Designing a nanobody against CutA

The target is the cation tolerance protein CutA, from a bacterium of the candidate phyla.

Target sequence: MVFLYITCPTLEEAKKISHELIRQKVAGCVNIAPIQSIYRDNEGAKEVSEFSLFVKTIDSKVQEVEDVARGIHSYKVPCIATFSLHRLNREYKEWLATAMA

Starting nanobody: EVQLVESGGGLVQPGGSLRLSCAASGYTSSISATGWYRQAPGKGREFVAAITWNDVPIYADSVKGRFTISRDNSKNTVYLQMNSLRAEDTAVYYCAAILEGSKSPDYWGQGTQVTVSS

This is the structural model for those sequences.
């Protein structure tokens, strides 16, 4: 089991990516949260509002998640990070497998 | 530096149609997405639609199925075709552009008024 972390500029884009991931059964669940991002541009530090996605899936689907996200994403260089879970409770792991079947 | 100029606003009856245009000039090759926001009197600015560098359209739920965003790269112009207009679509419509490396709109147009009234 893995999570992917993706950031988007708008709720609408986050929802479009999430719905496509669910439709293609390459993710079992996506959490969307509003975030504040601080990054550097030509003028120094900039604060913006973005949306984060936590994509819950299996290791064999990671490339497909990236491909879907990259195909929709308005950033030319989006953040798409994968991290492995040390442990996930059995009931939830079984639910995710069923949702992606 | 990018400049955005909107056109195509006006007065229309409910159920009618308008097409907005957003012409971009300057360093337009740096644009990663172009979109439309709108602001009704006394309300905050809300997202309407955007088109990505990869030609993917994104719509607010309130306009999906009625509005269509498109791009003509030969003219550096983005269009918003607005059909089945309703009174609640009345607003000033702003074109906005996100540049490469940016996370939010860097440039805004002057706005164009759309009024839907019987």
């Amino acid at each position: 089991m893995v999570f992917l972390y993706i950031t988007c500029p708008t709720l609408e884009e986050a929802k479009k990516i999430s719905h496509e991931l669910i439709r293609q059964k390459v993710a079992g669940c996506v959490n969307i949260a509003p975030i504040q991002s601080i990054y550097r541009d030509n003028e120094g530090a900039k604060e913006v509002s973005e949306f984060s996605l936590f994509v819950k899936t299996i290791d064999s689907k990671v490339q497909e998640v990236e491909d879907v996200a990259r195909g929709i994403h308005s950033y030319k260089v989006p953040c798409i990070a994968t991290f492995s879970l040390h442990r996930l409770n059995r009931e939830y792991k079984e639910w995710l497998a069923t949702a992606m079947a | 530096e990018v400049q955005l100029v909107e056109s195509g606003g006006g007065l229309v009856q409910p159920g009618g149609s308008l097409r907005l245009s957003c012409a971009a000039s300057g360093y337009t090759s740096s644009i990663s997405a172009t979109g439309w926001y709108r602001q009704a009197p006394g309300k905050g600015r809300e997202f309407v639609a955007a088109i990505t560098w990869n030609d993917v359209p994104i719509y607010a739920d309130s306009v999906k199925g009625r509005f269509t965003i498109s791009r003509d790269n030969s003219k550096n112009t983005v269009y918003l075709q607005m059909n089945s207009l309703r009174a609640e679509d009345t607003a000033v419509y702003y074109c906005a552009a996100i540049l490469e490396g940016s996370k939010s709109p860097d440039y805004w147009g002057q706005g164009t008024q759309v009024t839907v009234s019987s």

The site on CutA combines helical residues (Glu12, Glu13, Lys15, Lys16 and Arg70 to Ile72), strand residues (Thr7, Tyr39, Val48 and Glu50) and loops (Pro9, Thr10 and His73 to Lys76). At the start, the nanobody's CDR2 lies against the helices and neighboring loop, while CDR3 reaches the strands, Tyr75 and Lys76. Numbering is sequential along each chain, with no antibody scheme.

Every verdict on binding is a prediction from a modeled interface, and the structures too are computed, not measured. Each candidate carries swaps in the nanobody and is compared with the parent sequence, the best design up to that point.

1. Lys103 to Arg and Ser104 to Ala, both in CDR3, are predicted to improve binding. Arg103 keeps the lysine's backbone hydrogen bonds to the target's Tyr39 and Tyr75, gives up contact with Val48 and bonds to the backbone of Val77. Ala104 rests on Val48 as serine did, while the nanobody's Ser102 loses its bond to Tyr39. Arginine's longer reach may help, but neither swap is tested alone. This becomes the parent sequence.

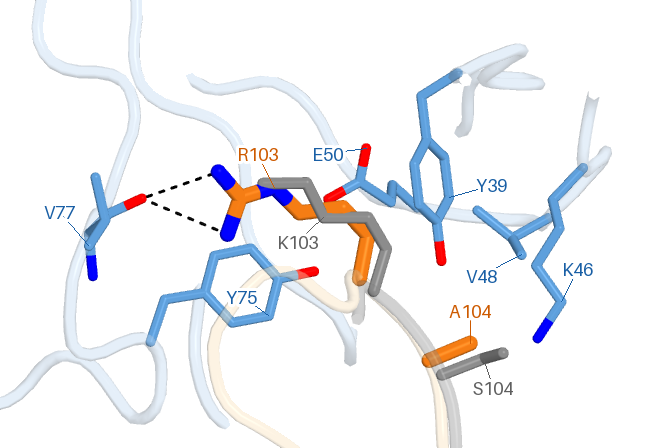
Lys103 to Arg and Ser104 to Ala near Tyr39, Val48, Tyr75 and Val77, with old side chains gray, new ones orange and target residues blue. Throughout, dashed lines are the polar contacts of just the one model drawn; only those that persist from model to model count as bonds in the text.

2. With Asn54 to Thr in CDR2 and Ile98 to Tyr in CDR3, predicted affinity is lower. Asn54 only grazes the target's Arg70 and Gly71, whereas Thr54 hydrogen-bonds to the Gly71 backbone. Tyr98 keeps isoleucine's contact with Pro9 and adds Tyr75. These apparent gains do not explain the decline, and the parent stays.

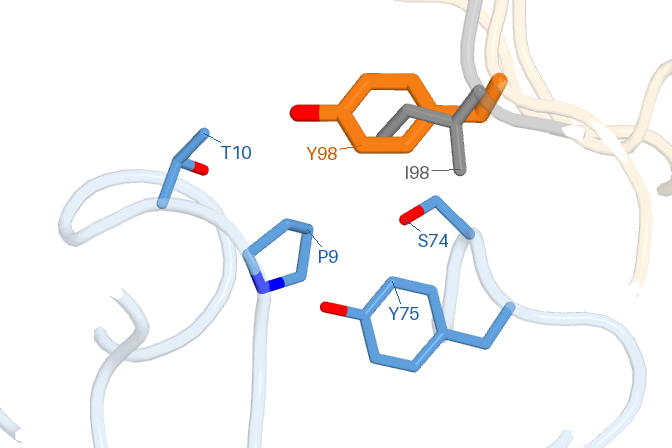
Ile98 to Tyr beside the target's Pro9, Ser74 and Tyr75.

3. Thr52 to Asn and Val56 to Trp, both in CDR2, send computed binding sharply down. In the parent, Thr52 sits against the target's Ser74, and Val56 against Lys16 and Ile72. The candidate cannot be placed reliably, so its contacts are unknown. Tryptophan may be too bulky for valine's space, though the asparagine could also be responsible.

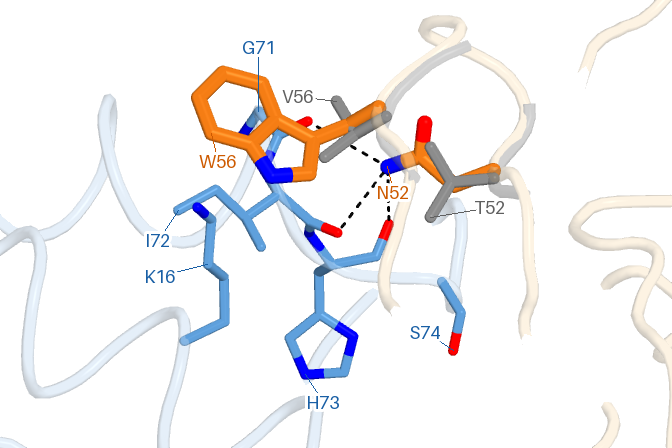
Thr52 to Asn and Val56 to Trp near the target's Lys16, Ile72 and Ser74.

4. For Ala33 to Val in CDR1 with Pro57 to Tyr in CDR2, the predicted effect is strongly negative. Ala33 just brushes the target's Ser74, and the backbone of Pro57 hydrogen-bonds to Lys16. No trustworthy arrangement emerges for the candidate. Either larger side chain might disturb the loops, and both swaps are dropped.

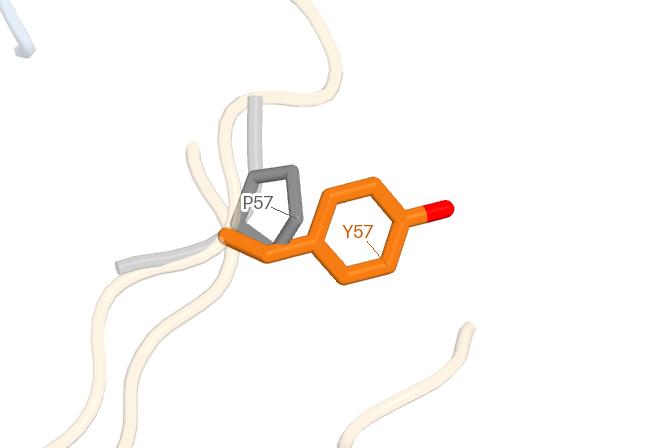
Pro57 to Tyr, with no target residue close enough to draw.

5. Thr52 to Asn returns, now with Val56 to Ile, and is predicted to impair binding severely. Asn52 trades threonine's contact with the target's Ser74 for hydrogen bonds to the backbone of Gly71, Ile72 and His73. Ile56 keeps Ile72 but loses Lys16, which the nanobody's Ile58 picks up. The nanobody's Asp106 also comes close to the target's Asp41. That repulsion and the shifted packing may outweigh the new bonds.

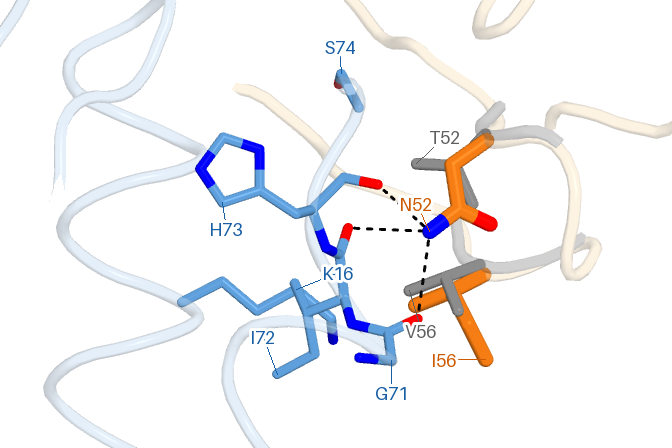
Thr52 to Asn and Val56 to Ile beside the target's Lys16 and Gly71 to Ser74.

6. Ala33 to Arg with Arg103 to Glu makes the nanobody far less likely to bind, by the model. Its position on the target becomes uncertain. In the parent, Arg103 lies against the target's Tyr39, Glu50 and Tyr75, so glutamate would put a negative charge beside another. Arginine is also a large replacement for an alanine that scarcely meets Ser74.

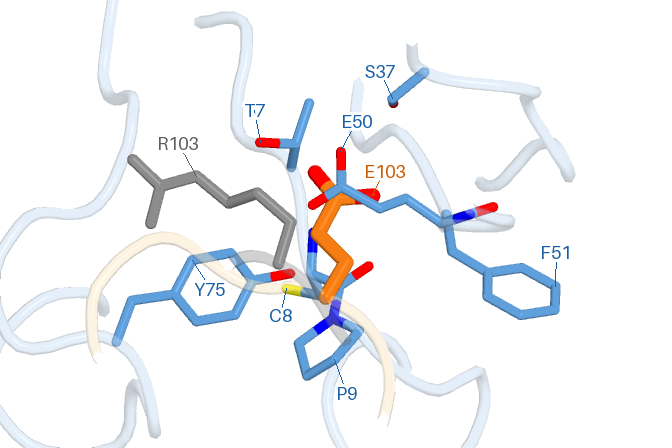
Arg103 to Glu, laid onto the parent's pose, near the target's Glu50 and Tyr75.

7. Computed binding goes down with Pro57 to Ile and, in CDR3, Gly101 to Asp. Ile57 loses the backbone hydrogen bond to the target's Lys16, and Asp101 stays as marginal to Tyr39 as glycine was. Elsewhere, the nanobody's Ser29, Asn54 and Ser102 gain hydrogen bonds to Lys76, Gly71 and Tyr39, respectively. The lost link to Lys16 may matter more, but the parent's advantage cannot be assigned to one position.

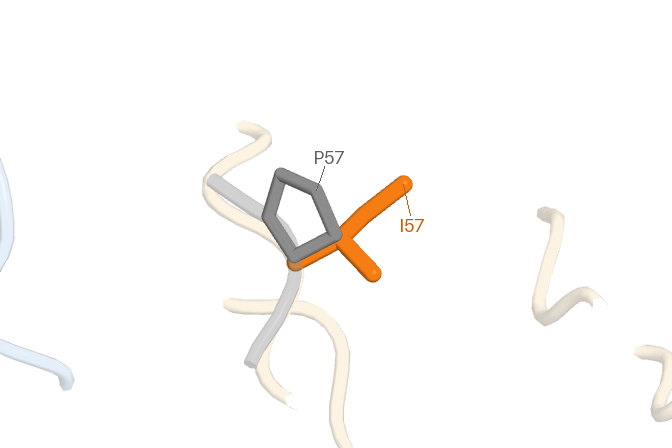
Pro57 to Ile, with no target residue within drawing range.

8. Thr52 to Tyr and Asn54 to Gln give much lower predicted affinity, with no dependable pose. Asn54 has little contact to lose, but Thr52 sits directly against the target's Ser74, where an aromatic ring may not fit. Every replacement of Thr52 so far has fared badly, though always alongside another swap.

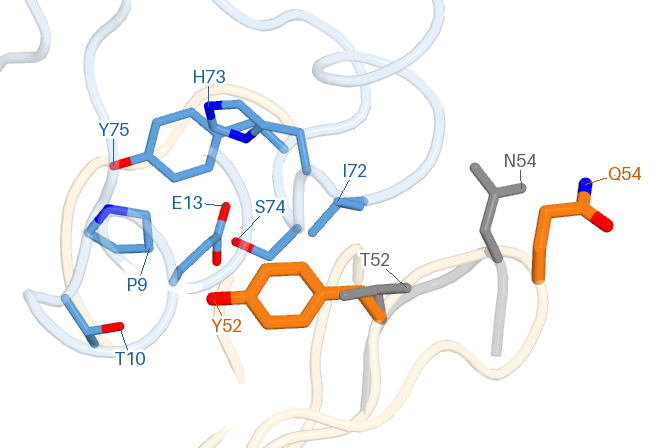
Thr52 to Tyr and Asn54 to Gln, laid onto the parent's pose, near the target's Glu13 and Ile72 to Tyr75.

9. Ile58 to Val in CDR2 and Arg103 to Asn are predicted to impair binding greatly. The model finds no convincing placement. Both swaps shorten side chains that touch the target: Ile58 lies on Glu12 and Glu13, and Arg103 spans Tyr39, Glu50 and Tyr75. Lost reach at either patch is a plausible cause, as is the lost positive charge.

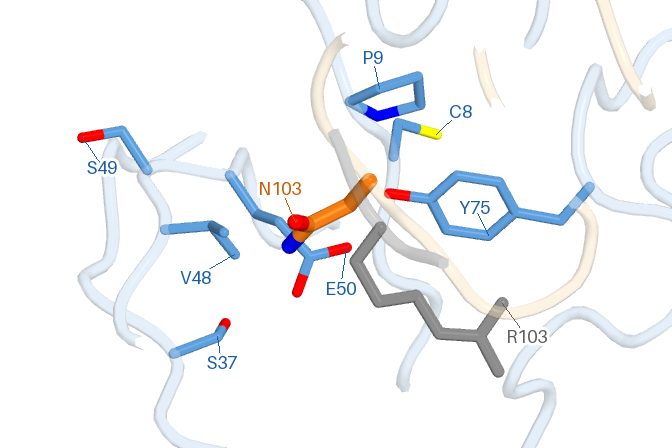
Arg103 to Asn, laid onto the parent's pose, near the target's Val48, Glu50 and Tyr75.

10. Ser29 to Tyr in CDR1 with Gly101 to Val leaves predicted affinity about the same. Ser29 is only faintly in contact with the target's Lys76, while Tyr29 hydrogen-bonds to it through the backbone. Val101, like glycine, hardly meets Tyr39. Both positions seem peripheral enough to accept larger side chains, and the parent is kept.

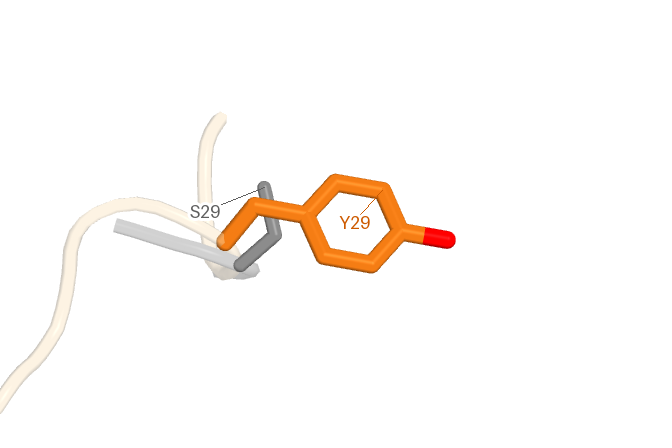
Ser29 to Tyr, with no target residue near enough to show.

11. With Asn54 to Lys and Ile98 to Arg, computed binding goes up. Lys54 turns a slight touch into a hydrogen bond to the target's Arg70 backbone and contact with Gly71. Arg98 leaves Pro9, bonds to the side chain and backbone of Ser74, and lies against Tyr75. The nanobody's Arg103 gains a salt bridge with Glu50 while losing its bonds to Tyr75 and Val77, and Ser32 loses its bond to Ser74. Long, positive donors may suit these exposed backbone oxygens better than the threonine and tyrosine of candidate 2. Both swaps enter the parent sequence.

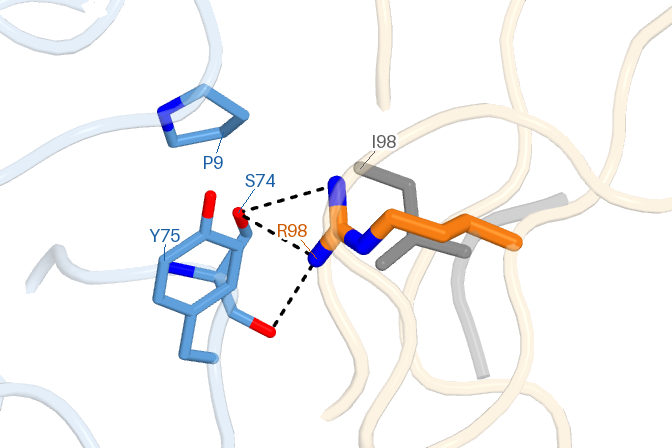
Ile98 to Arg beside the target's Pro9, Ser74 and Tyr75.

12. The predicted effect of Ile58 to Thr and Gly101 to Ser is strongly negative. Thr58 still meets the target's Glu12 and Glu13 and adds Lys16, while Ser101 remains at the fringe of Tyr39. The nanobody's Arg103 loses its salt bridge with Glu50. Since position 101 accepted valine earlier, suspicion falls on the smaller, more polar threonine, which may cover the glutamates' carbon stems less well.

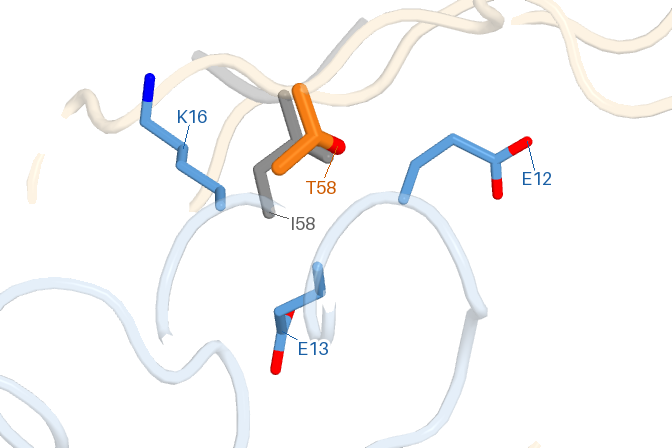
Ile58 to Thr against the target's Glu12, Glu13 and Lys16.

13. Ile31 to Tyr in CDR1 and Trp53 to Pro in CDR2 leave the nanobody much less likely to bind, by the model. Tyr31 loses isoleucine's faint contact with the target's Lys76. Trp53 covers Ser74 and Lys76, but proline reaches only Ser74. The nanobody's Ile58 gains contact with Lys16, and Arg103 no longer nestles against Glu50. Removing a broad ring from the lysine's long side chain is probably costly, and proline may also bend the loop.

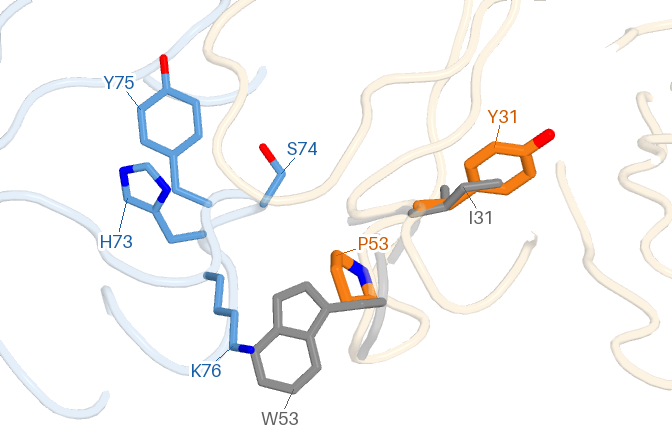
Trp53 to Pro and Ile31 to Tyr near the target's Ser74 and Lys76.

14. Predicted affinity is far lower with Ser102 to Ala and Arg103 to Ile. Position 102 skims the target's Tyr39 and Tyr75 either way. Ile103 touches the same residues as arginine (Tyr39, Val48, Glu50 and Tyr75) but cannot form the salt bridge with Glu50. This suggests that nonpolar contact alone is not enough here.

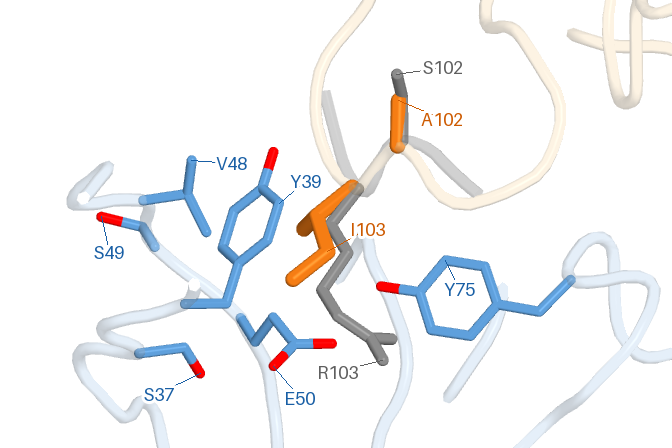
Arg103 to Ile and Ser102 to Ala near the target's Tyr39, Val48, Glu50 and Tyr75.

15. For Ser32 to Thr in CDR1 and Pro57 to Arg, the predicted effect is positive. Ser32 has only a glancing contact with the target's Ser74, whereas Thr32 settles against Lys76, perhaps helped by its extra methyl group. Arg57 preserves the backbone hydrogen bond to Lys16 that isoleucine lost, and the nanobody's Trp53 gains a bond to the Ser74 backbone. Credit belongs to the pair, which is carried forward.

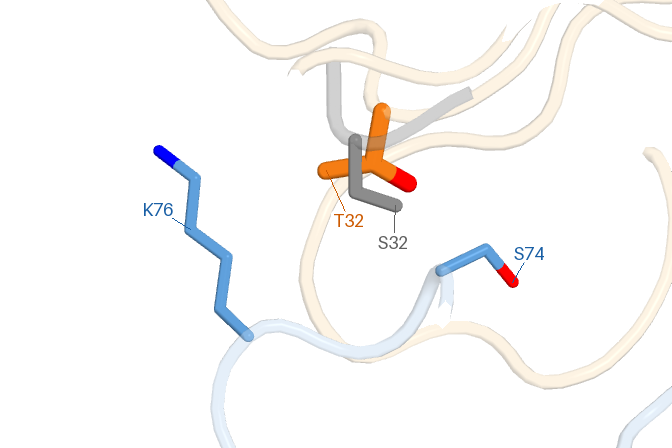
Ser32 to Thr beside the target's Ser74 and Lys76.

16. Computed binding drops steeply with Arg98 to Lys and Arg103 to Lys. Lys103 keeps arginine's contacts, including the salt bridge with the target's Glu50. Lys98 still bonds to Ser74, but loses that residue's backbone and the contact with Tyr75. Charge is unchanged, so arginine's flat, branched tip is probably what position 98 misses.

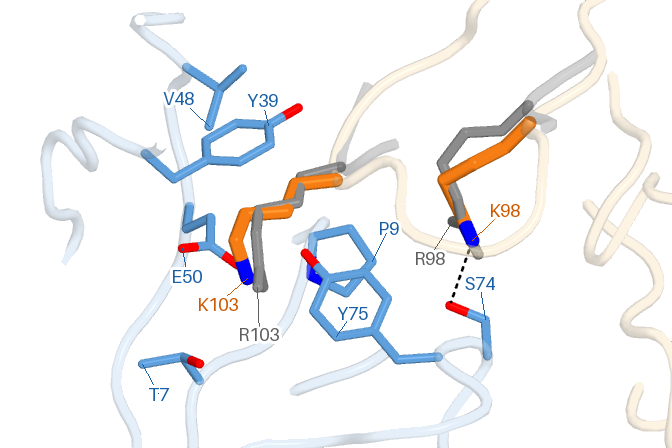
Arg103 to Lys and Arg98 to Lys near the target's Tyr39, Glu50, Ser74 and Tyr75.

17. Arg103 to Lys, this time with Ala104 to Ser, leaves computed binding essentially unchanged. Lys103 again holds the target's Tyr39, Val48, Glu50 and Tyr75, and position 104 only brushes Val48 either way. This points to Lys98 as the main problem in candidate 16. It also shows that candidate 1's swaps offer no clear predicted advantage in this later setting. The parent stays.

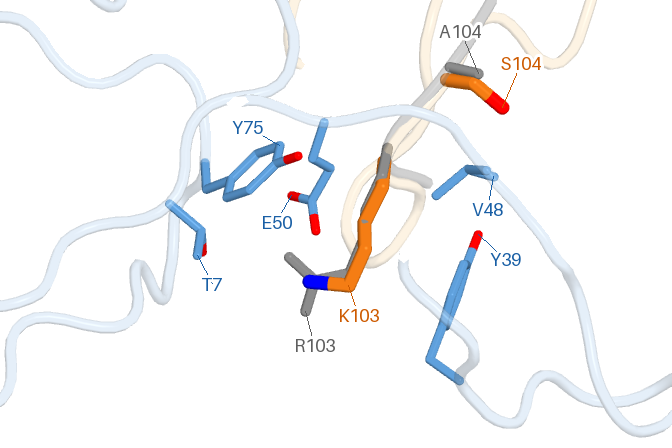
Arg103 to Lys and Ala104 to Ser near the target's Tyr39, Val48, Glu50 and Tyr75.

18. Ile58 to Leu and, in CDR3, Pro105 to Leu are predicted to impair binding markedly. Leu58 keeps the target's Glu12 and Glu13 and adds Lys16, while position 105 makes no lasting contact before or after. The nanobody's Trp53 gains contact with Ser74, but Arg57 loses its bond to Lys16, and Arg98 shifts toward Pro9, away from Tyr75 and the Ser74 backbone. Leucine's different branching or the loss of proline's stiffness could be moving the loops.

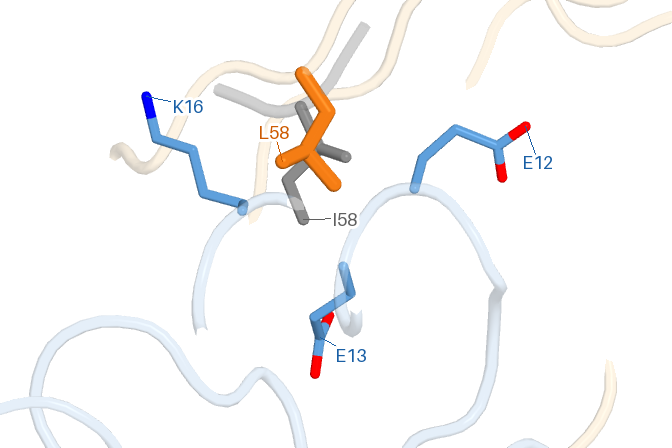
Ile58 to Leu against the target's Glu12, Glu13 and Lys16.

The best design overall is candidate 15, with a confidently modeled interface and much higher predicted affinity than the start. It carries Ser32 to Thr, Asn54 to Lys, Pro57 to Arg, Ile98 to Arg, Lys103 to Arg and Ser104 to Ala.

Final nanobody: EVQLVESGGGLVQPGGSLRLSCAASGYTSSITATGWYRQAPGKGREFVAAITWKDVRIYADSVKGRFTISRDNSKNTVYLQMNSLRAEDTAVYYCAARLEGSRAPDYWGQGTQVTVSS

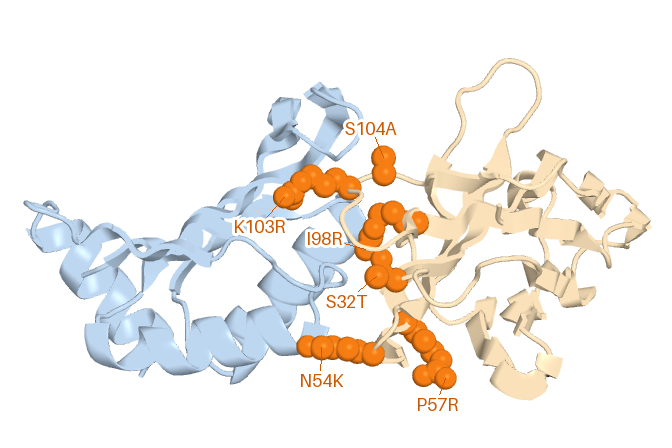
The final complex, with the target pale blue, the nanobody pale orange and side chains that differ from the start as orange spheres.

So what does CutA want from a binder? Around the target's Ser74, Tyr75 and Lys76, the predictions favor hydrogen bonds backed by close packing. The nanobody supplies arginine at 98, where lysine seems a poor substitute, small Thr52 against Ser74, and Thr32, Trp53 and the salt-bridging Glu100 around Lys76. Among the target's Tyr39, Val48, Glu50 and Tyr75, they favor a long, positive side chain at binder position 103, either arginine or lysine.

Along the helices, the favored arrangement has the nanobody's Lys54 bonding to the Arg70 backbone, Val56 against Lys16 and Ile72, the backbone of residue 57 bonding to Lys16, and Ile58 on Glu12 and Glu13. Framework residues Phe47 and Asp61, never varied, meet the target's Glu12 and Lys15.

The predictions argue against enlarging binder positions 33, 52 or 56, replacing Trp53 with proline, exchanging Ile58 even for a close relative, or making 103 neutral or acidic. Because swaps always came in pairs, these are inferences, and several candidates show that an added contact need not raise predicted affinity.